# Mutating a minibinder against a Termititenax nucleotidyltransferase

The starting design was a 78-residue, three-helix minibinder set against a putative nucleotidyltransferase from Termititenax, or possibly one domain of it.

Target sequence: MKNETLVSDLVENLKPANPYKIVLFGSCARDEMTADSDIDLMVVLDNDDVAKTYEERAQKELAVCKLVRDINYKVALDILVYSKKELSILKDYGNFFIEEVEKTGKVIYEKGN

Starting design: MNYAPLRDELEDLMERKPGKKQLLKKLRNIRRKARKRIKRIISGLGLQPKDDNIKEIKSLKKLIKKLTKIIEEVKKEN

Here is the predicted structure of the unmutated complex.
Amino acid sequence: MKNETLVSDLVENLKPANPYKIVLFGSCARDEMTADSDIDLMVVLDNDDVAKTYEERAQKELAVCKLVRDINYKVALDILVYSKKELSILKDYGNFFIEEVEKTGKVIYEKGN
Amino acid sequence: MNYAPLRDELEDLMERKPGKKQLLKKLRNIRRKARKRIKRIISGLGLQPKDDNIKEIKSLKKLIKKLTKIIEEVKKEN
């Protein structure tokens, strides 16, 4: 019940960023949460932009983080942000972390489903 | 410069003026996220050139030092 409310609030607050997909991962996805656990999110934006510098990536991440600042104050969030193209690049490299998120994560939003 | 998303979170936290116990908990959380971010960059989640990833790690380390100092200062307050 409370997890469904939190998930709904996250998705609604993140919609202005035009997400393609939002994935819960880490301890939350494995049902291993403790009182001190962060909620790990991967937000995949519906575009093909590739940040060329850490400053560009940081600004993209900042814009997303600001949308959920009030939720984060209540429940600690840890957010990864990629575009669709950036995620594709990581998957083409066979990045182990991204593969684990794709295998074990809980998709809480996906555009076109 | 400091890593903007976590720097902004720190600024927001300080504007909310939480009590001492809650402030320490949240400062430690931000510091934990900074450390976790460094680990992720090292593990290949940085898509930027190597020099740019090094700049981000340096920015995160500076933020961790700042947070550690603030945490110690808050702990000394009565």

The binder's helix 1 lay along the target helices spanning A58 to Y73, while helix 2 presented basic side chains to the target's acidic D38, D40 and D78. The following loop rested leucines near target Y82, L90 and F97, and helix 3 met target Y54. All structures and binding effects here are model predictions, not experimental findings.

## The loop and helix 3 near target R57

Trial 1 introduced N2T, P18F, Q48G and K69R, which together were predicted to stabilize the complex. Binder F18 lay against target Y73, which proline had only grazed, while G48 gave up the glutamine's hydrogen bonds to target A51 and R57. Binder positions 2 and 69 made no lasting contact. No mutation could be credited alone, and all four entered the running best.

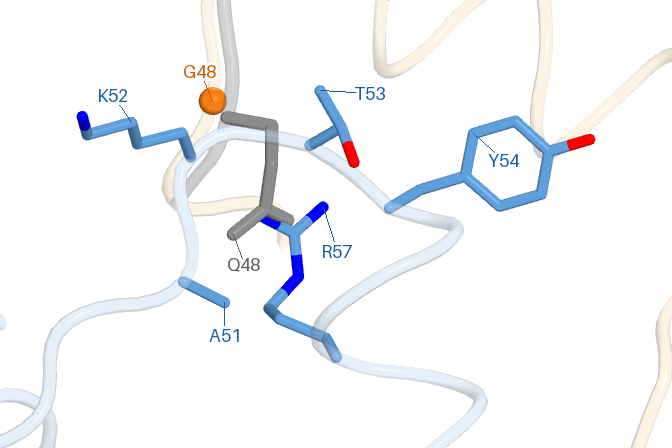
Q48G near target A51, T53 and R57, with the old side chain gray, the new orange and target residues blue, as in all close-ups. The close-ups each come from a single predicted structure, whose polar contacts are dashed; the text follows the consensus of the predictions, so the two can differ.

In trial 2, F18P, G46S and D52E were expected to make little difference, and the running best stayed. Binder E52 kept a salt bridge to target R57 but lost the aspartate's contacts with T53 and Y54. Binder P18 loosened from target Y73, suggesting that the aromatic ring was dispensable, and S46 made no lasting contact.

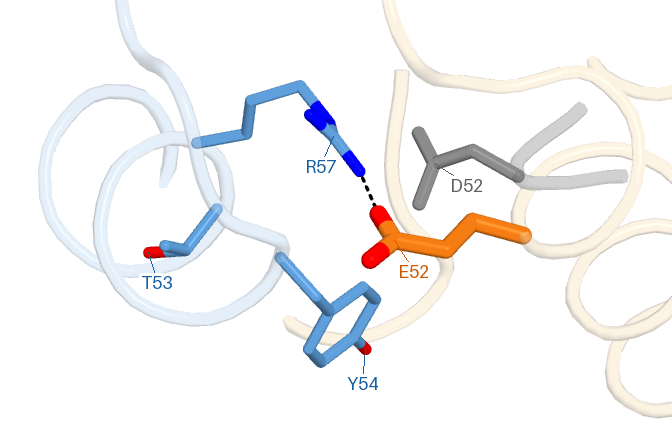
D52E beside target T53, Y54 and R57.

## Helix 1 and the target's helical face

Trial 3 combined D12E, L13P and P49K, giving what was expected to be a far weaker binder. The pose changed, binder positions 12 and 13 both lost target Y73, and K49 found no partner. Proline lacks the backbone NH that a helix needs, so P13 may have distorted helix 1.

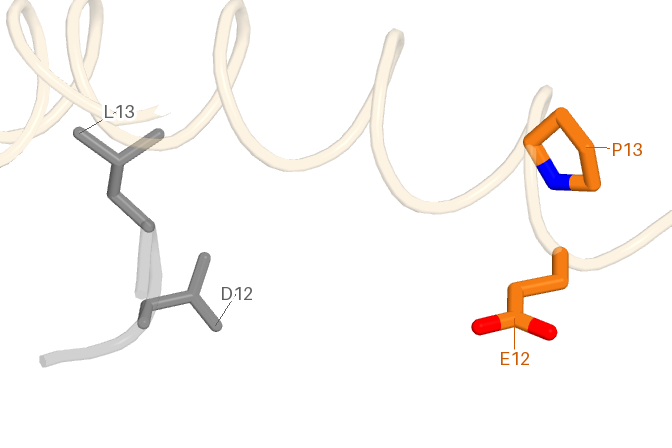
D12E and L13P, with the old binder laid onto the new pose and no target residue near enough to draw.

E9R, D12Y, K33L and L45M, in trial 4, were predicted to destabilize the complex greatly. Binder R9 replaced a salt bridge to target R69 with a like charge, and L33 could not make the lysine's hydrogen bonds to target N72 and the L77 backbone. Binder M45 traded target L80 and I98 for F96. A new hydrogen bond from binder Y12 to target D70 apparently did not compensate.

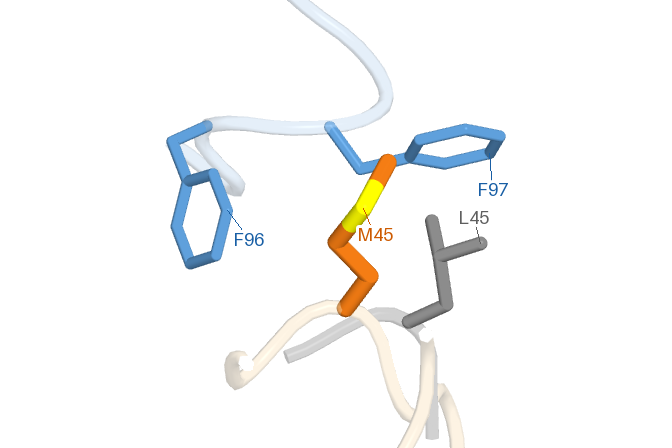
L45M beside target F96 and F97, with the old binder laid onto the new pose.

Trial 5 made Y3K, P5D, R37H and R40A, and was expected to hurt badly. The binder could no longer be placed reliably, so its new contacts were unknown. Previously, binder Y3 and P5 had covered target A58 and E61, while binder R37 had paired with target E61, and R40 with target D40 and D78.

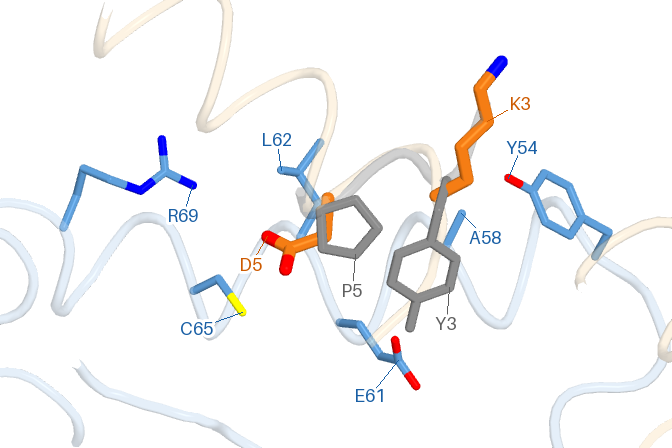
P5D and Y3K near target Y54, A58, E61 and L62.

With P5A, F18P and S43A, trial 6 was expected to yield a stronger binder. Binder A5 only brushed the surface that proline had covered, and Y3 lost contacts, but M1 settled against target C65 and D78. Binder A43 gained a backbone hydrogen bond to target N95, while P18 again loosened from target Y73. Alanine favors helices and may have let the N-terminus rearrange, although no mutation was isolated. This became the running best for the trials that followed.

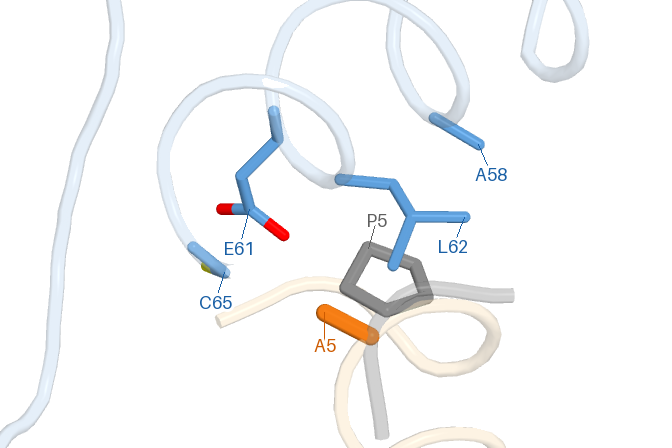
P5A beside target A58, E61, L62 and C65.

## The end of helix 2 and the leucine loop

Trial 7 brought A4V, R40K, A43Y and D52N, a set predicted to destabilize the complex. Binder K40 kept the salt bridge to target D78 but lost D40 and F25. Binder V4 and N52 each lost a hydrogen bond to target Y54, while Y43 merely preserved the backbone bond to target N95.

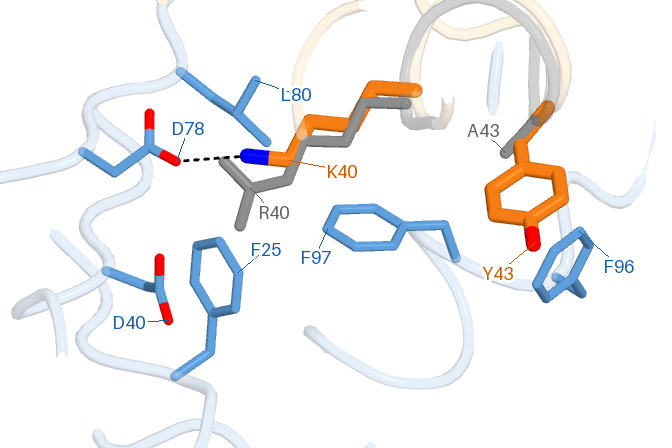
R40K and A43Y near target F25, D40, D78 and F97.

D8G, K26R, L47F and P49I made up trial 8 and were expected to hurt considerably. Binder G8 lost its contact with target L62 and its salt bridge to R69, and glycine also tends to weaken helices. Binder F47 exchanged target Y82 for I89, perhaps fitting less well than leucine. Binder R26 kept its hold on target Y73, and I49 made no lasting contact.

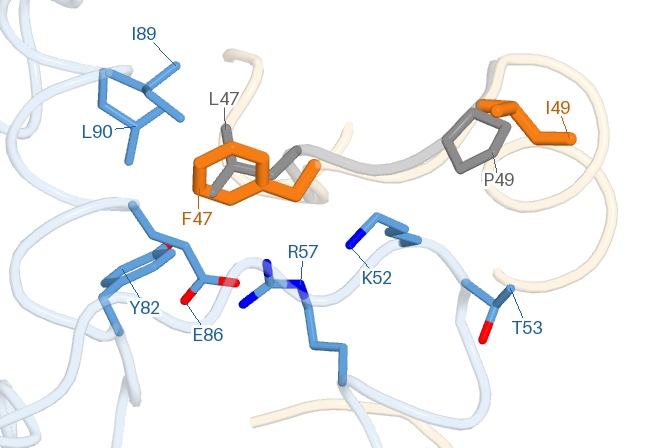
L47F and P49I near target T53, R57, Y82 and L90.

In trial 9, A4Y, E9A and L47Y were predicted to give a much weaker binder. Binder Y47 lost target Y82 and E86, again suggesting that an aromatic ring suited this site poorly. Binder A9 could not hydrogen-bond to target N72, and Y4 moved from target Y54 to E55 and A58.

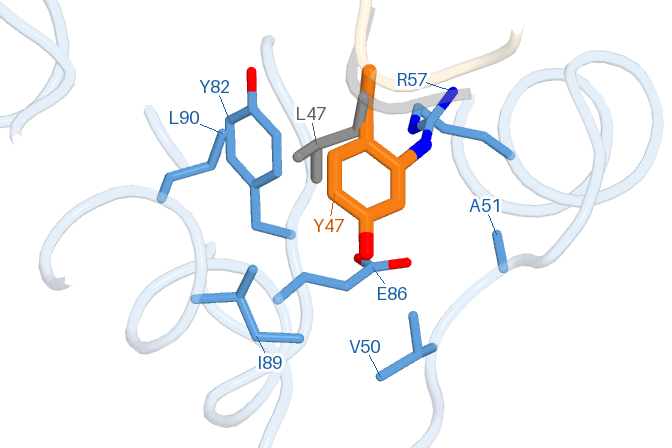
L47Y among target V50, R57, Y82 and L90.

Trial 10 tested R16Q, Q22F, K26A and L47A, which were predicted to destabilize the complex severely. Both alanines lost their target contacts, so a small residue seemed no better at binder position 47 than a large one. Binder Q16 gave up the salt bridge to target D70, and F22 touched target Y73 without the glutamine's hydrogen bond.

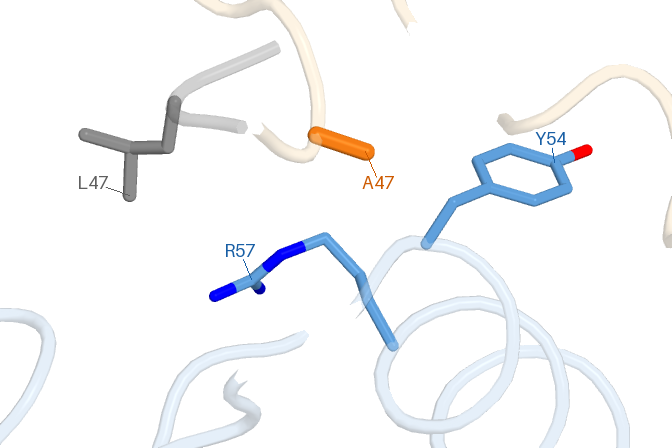
L47A near target Y54 and R57, with the old binder laid onto the new pose.

## The acidic patch and target Y54

For trial 11, M1Y, K33M, K36F and E56V were expected to hurt substantially. Binder F36 lost the salt bridges to target D38, D40 and D78, and M33 lost the hydrogen bonds to target N72 and L77. Placing nonpolar groups beside these carboxylates was probably costly. Binder Y1 kept the backbone pairing with target I79, and V56 still touched target Y54.

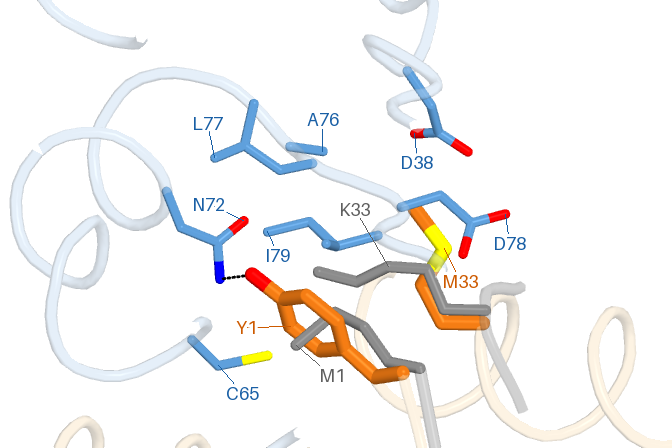
M1Y and K33M near target D38, C65, N72, D78 and I79.

The A5G, P18K and D52W variant of trial 12 was expected to be a weaker binder. Binder W52 spread over target K52, T53, Y54 and R57 but lost the hydrogen bond to the Y54 backbone, so broader contact did not ensure a gain. Binder G5 and K18 only skimmed the target, like their predecessors.

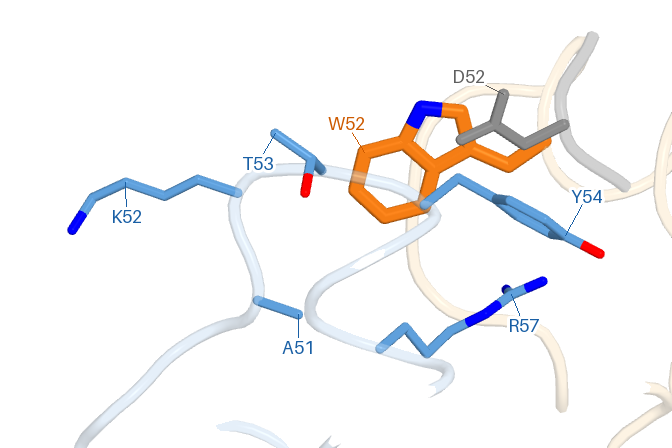
D52W beside target K52, T53, Y54 and R57.

Trial 13 carried K33E, R40A, L47K and E56G, with a large destabilization predicted. Binder E33 put a negative charge beside target D38 and D78, a likely source of repulsion. Binder A40 lost the arginine's contacts, and G56 nearly let go of target Y54. Binder K47 gained a salt bridge to target E86 but no longer lay against R57.

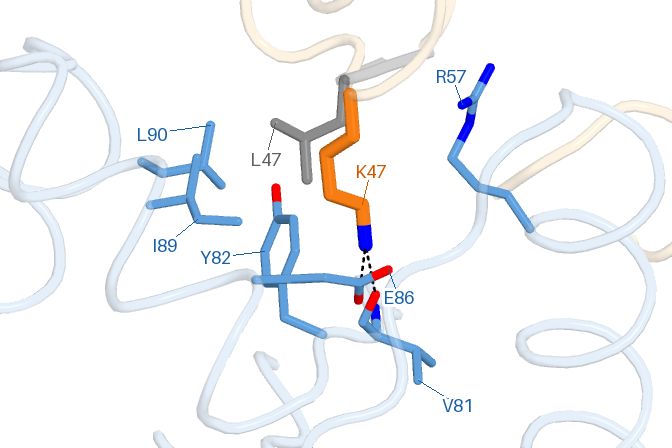
L47K among target R57, Y82, E86 and L90.

R40Y, D52E and K61R in trial 14 were predicted to leave stability about unchanged, and were not kept. Binder Y40 lost the salt bridges to target D40 and D78 but rested on L80 and F97, so nonpolar contact may have replaced charge pairing. Binder E52 retained the hydrogen bond to target Y54, and R61 made no lasting contact.

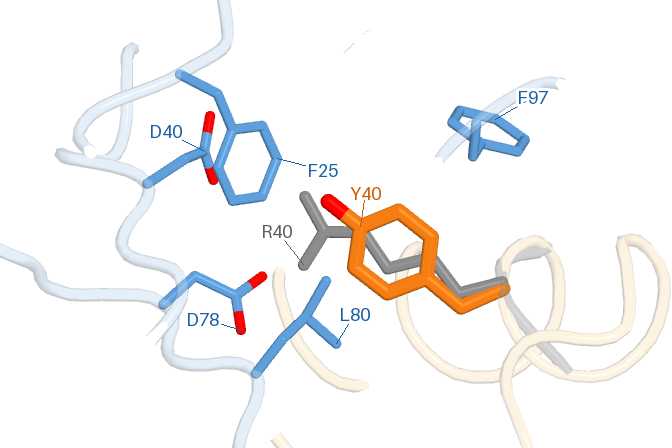
R40Y among target F25, D40, D78, L80 and F97.

## Around target R69, N72 and Y73

Trial 15 joined D12E, K26L and E56K and was expected to produce a far weaker binder. Binder L26 still touched target Y73 but could not hydrogen-bond to its backbone. Binder E12 gained bonds to target R69 and Y73, and K56 stayed against target Y54. These contacts did not readily explain so large a drop.

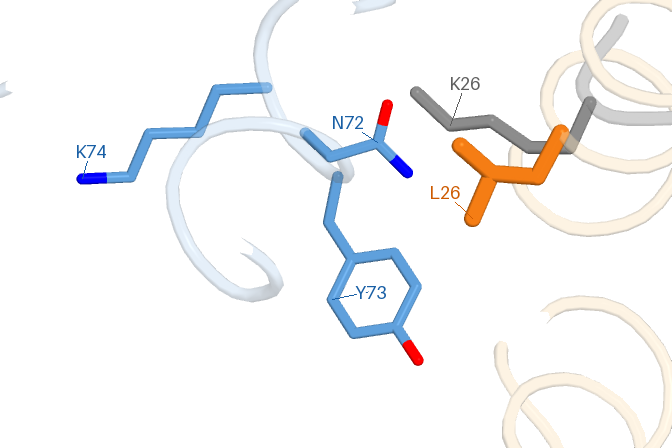
K26L beside target N72, Y73 and K74.

In trial 16, D8H, E9H and D52N were expected to hurt greatly. Binder H8 lost the salt bridge to target R69, H9 the hydrogen bond to target N72, and N52 the bond to target Y54. Removing acids near the target's R69 probably weakened charge complementarity.

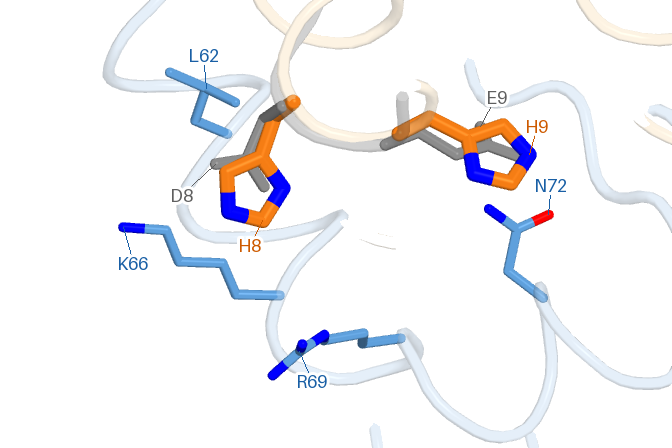
D8H and E9H near target L62, K66, R69 and N72.

Trial 17 made A5H, E9D, K36Q and R37Y, together predicted to destabilize the complex sharply. The pose shifted, and binder H5 reached target C65 and I79 while M1 lost its packing there, suggesting competition for that space. Binder Q36 lost the lysine's salt bridges, Y37 found no partner, and D9 kept the hydrogen bond to target N72.

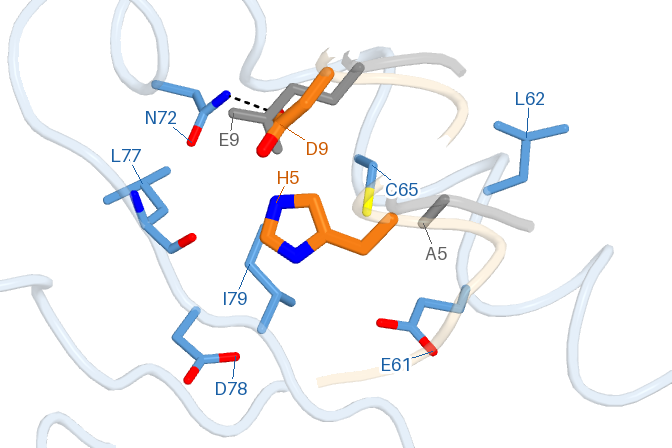
A5H and E9D near target C65, N72, D78 and I79.

## The interface as a whole

The best design overall came from trial 6 and was expected to be a stronger binder than the start, with a confidently modelled interface. It carried N2T, P5A, S43A, Q48G and K69R, with position 18 back to proline.

Final design: MTYAALRDELEDLMERKPGKKQLLKKLRNIRRKARKRIKRIIAGLGLGPKDDNIKEIKSLKKLIKKLTRIIEEVKKEN

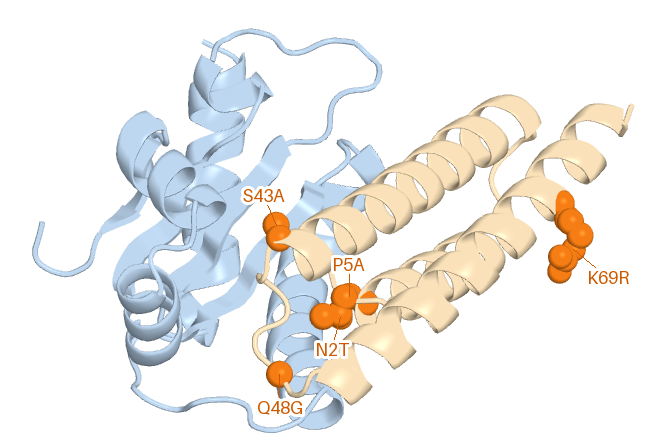
The final complex, with the target pale blue, the binder pale orange and side chains differing from the start as orange spheres.

Since mutations came in groups, preferences at single positions remain inferences. The predictions favor lysines at binder positions 33 and 36 against the target's acidic patch, and binder L45 and L47 against the surface around target Y82, L90 and F97. They favor binder D8, E9 and D12 near target R69 and N72, with binder R16, Q22 and K26 around target Y73. Binder position 5 appears to suit alanine, leaving room for M1 beside target I79. Binder position 40 accepted arginine or tyrosine, and position 52 aspartate or glutamate, near target Y54 along with binder E56.

The predictions argue against neutral or acidic replacements for binder K33 and K36, aromatic, small or charged replacements for L47, and proline or glycine within helix 1.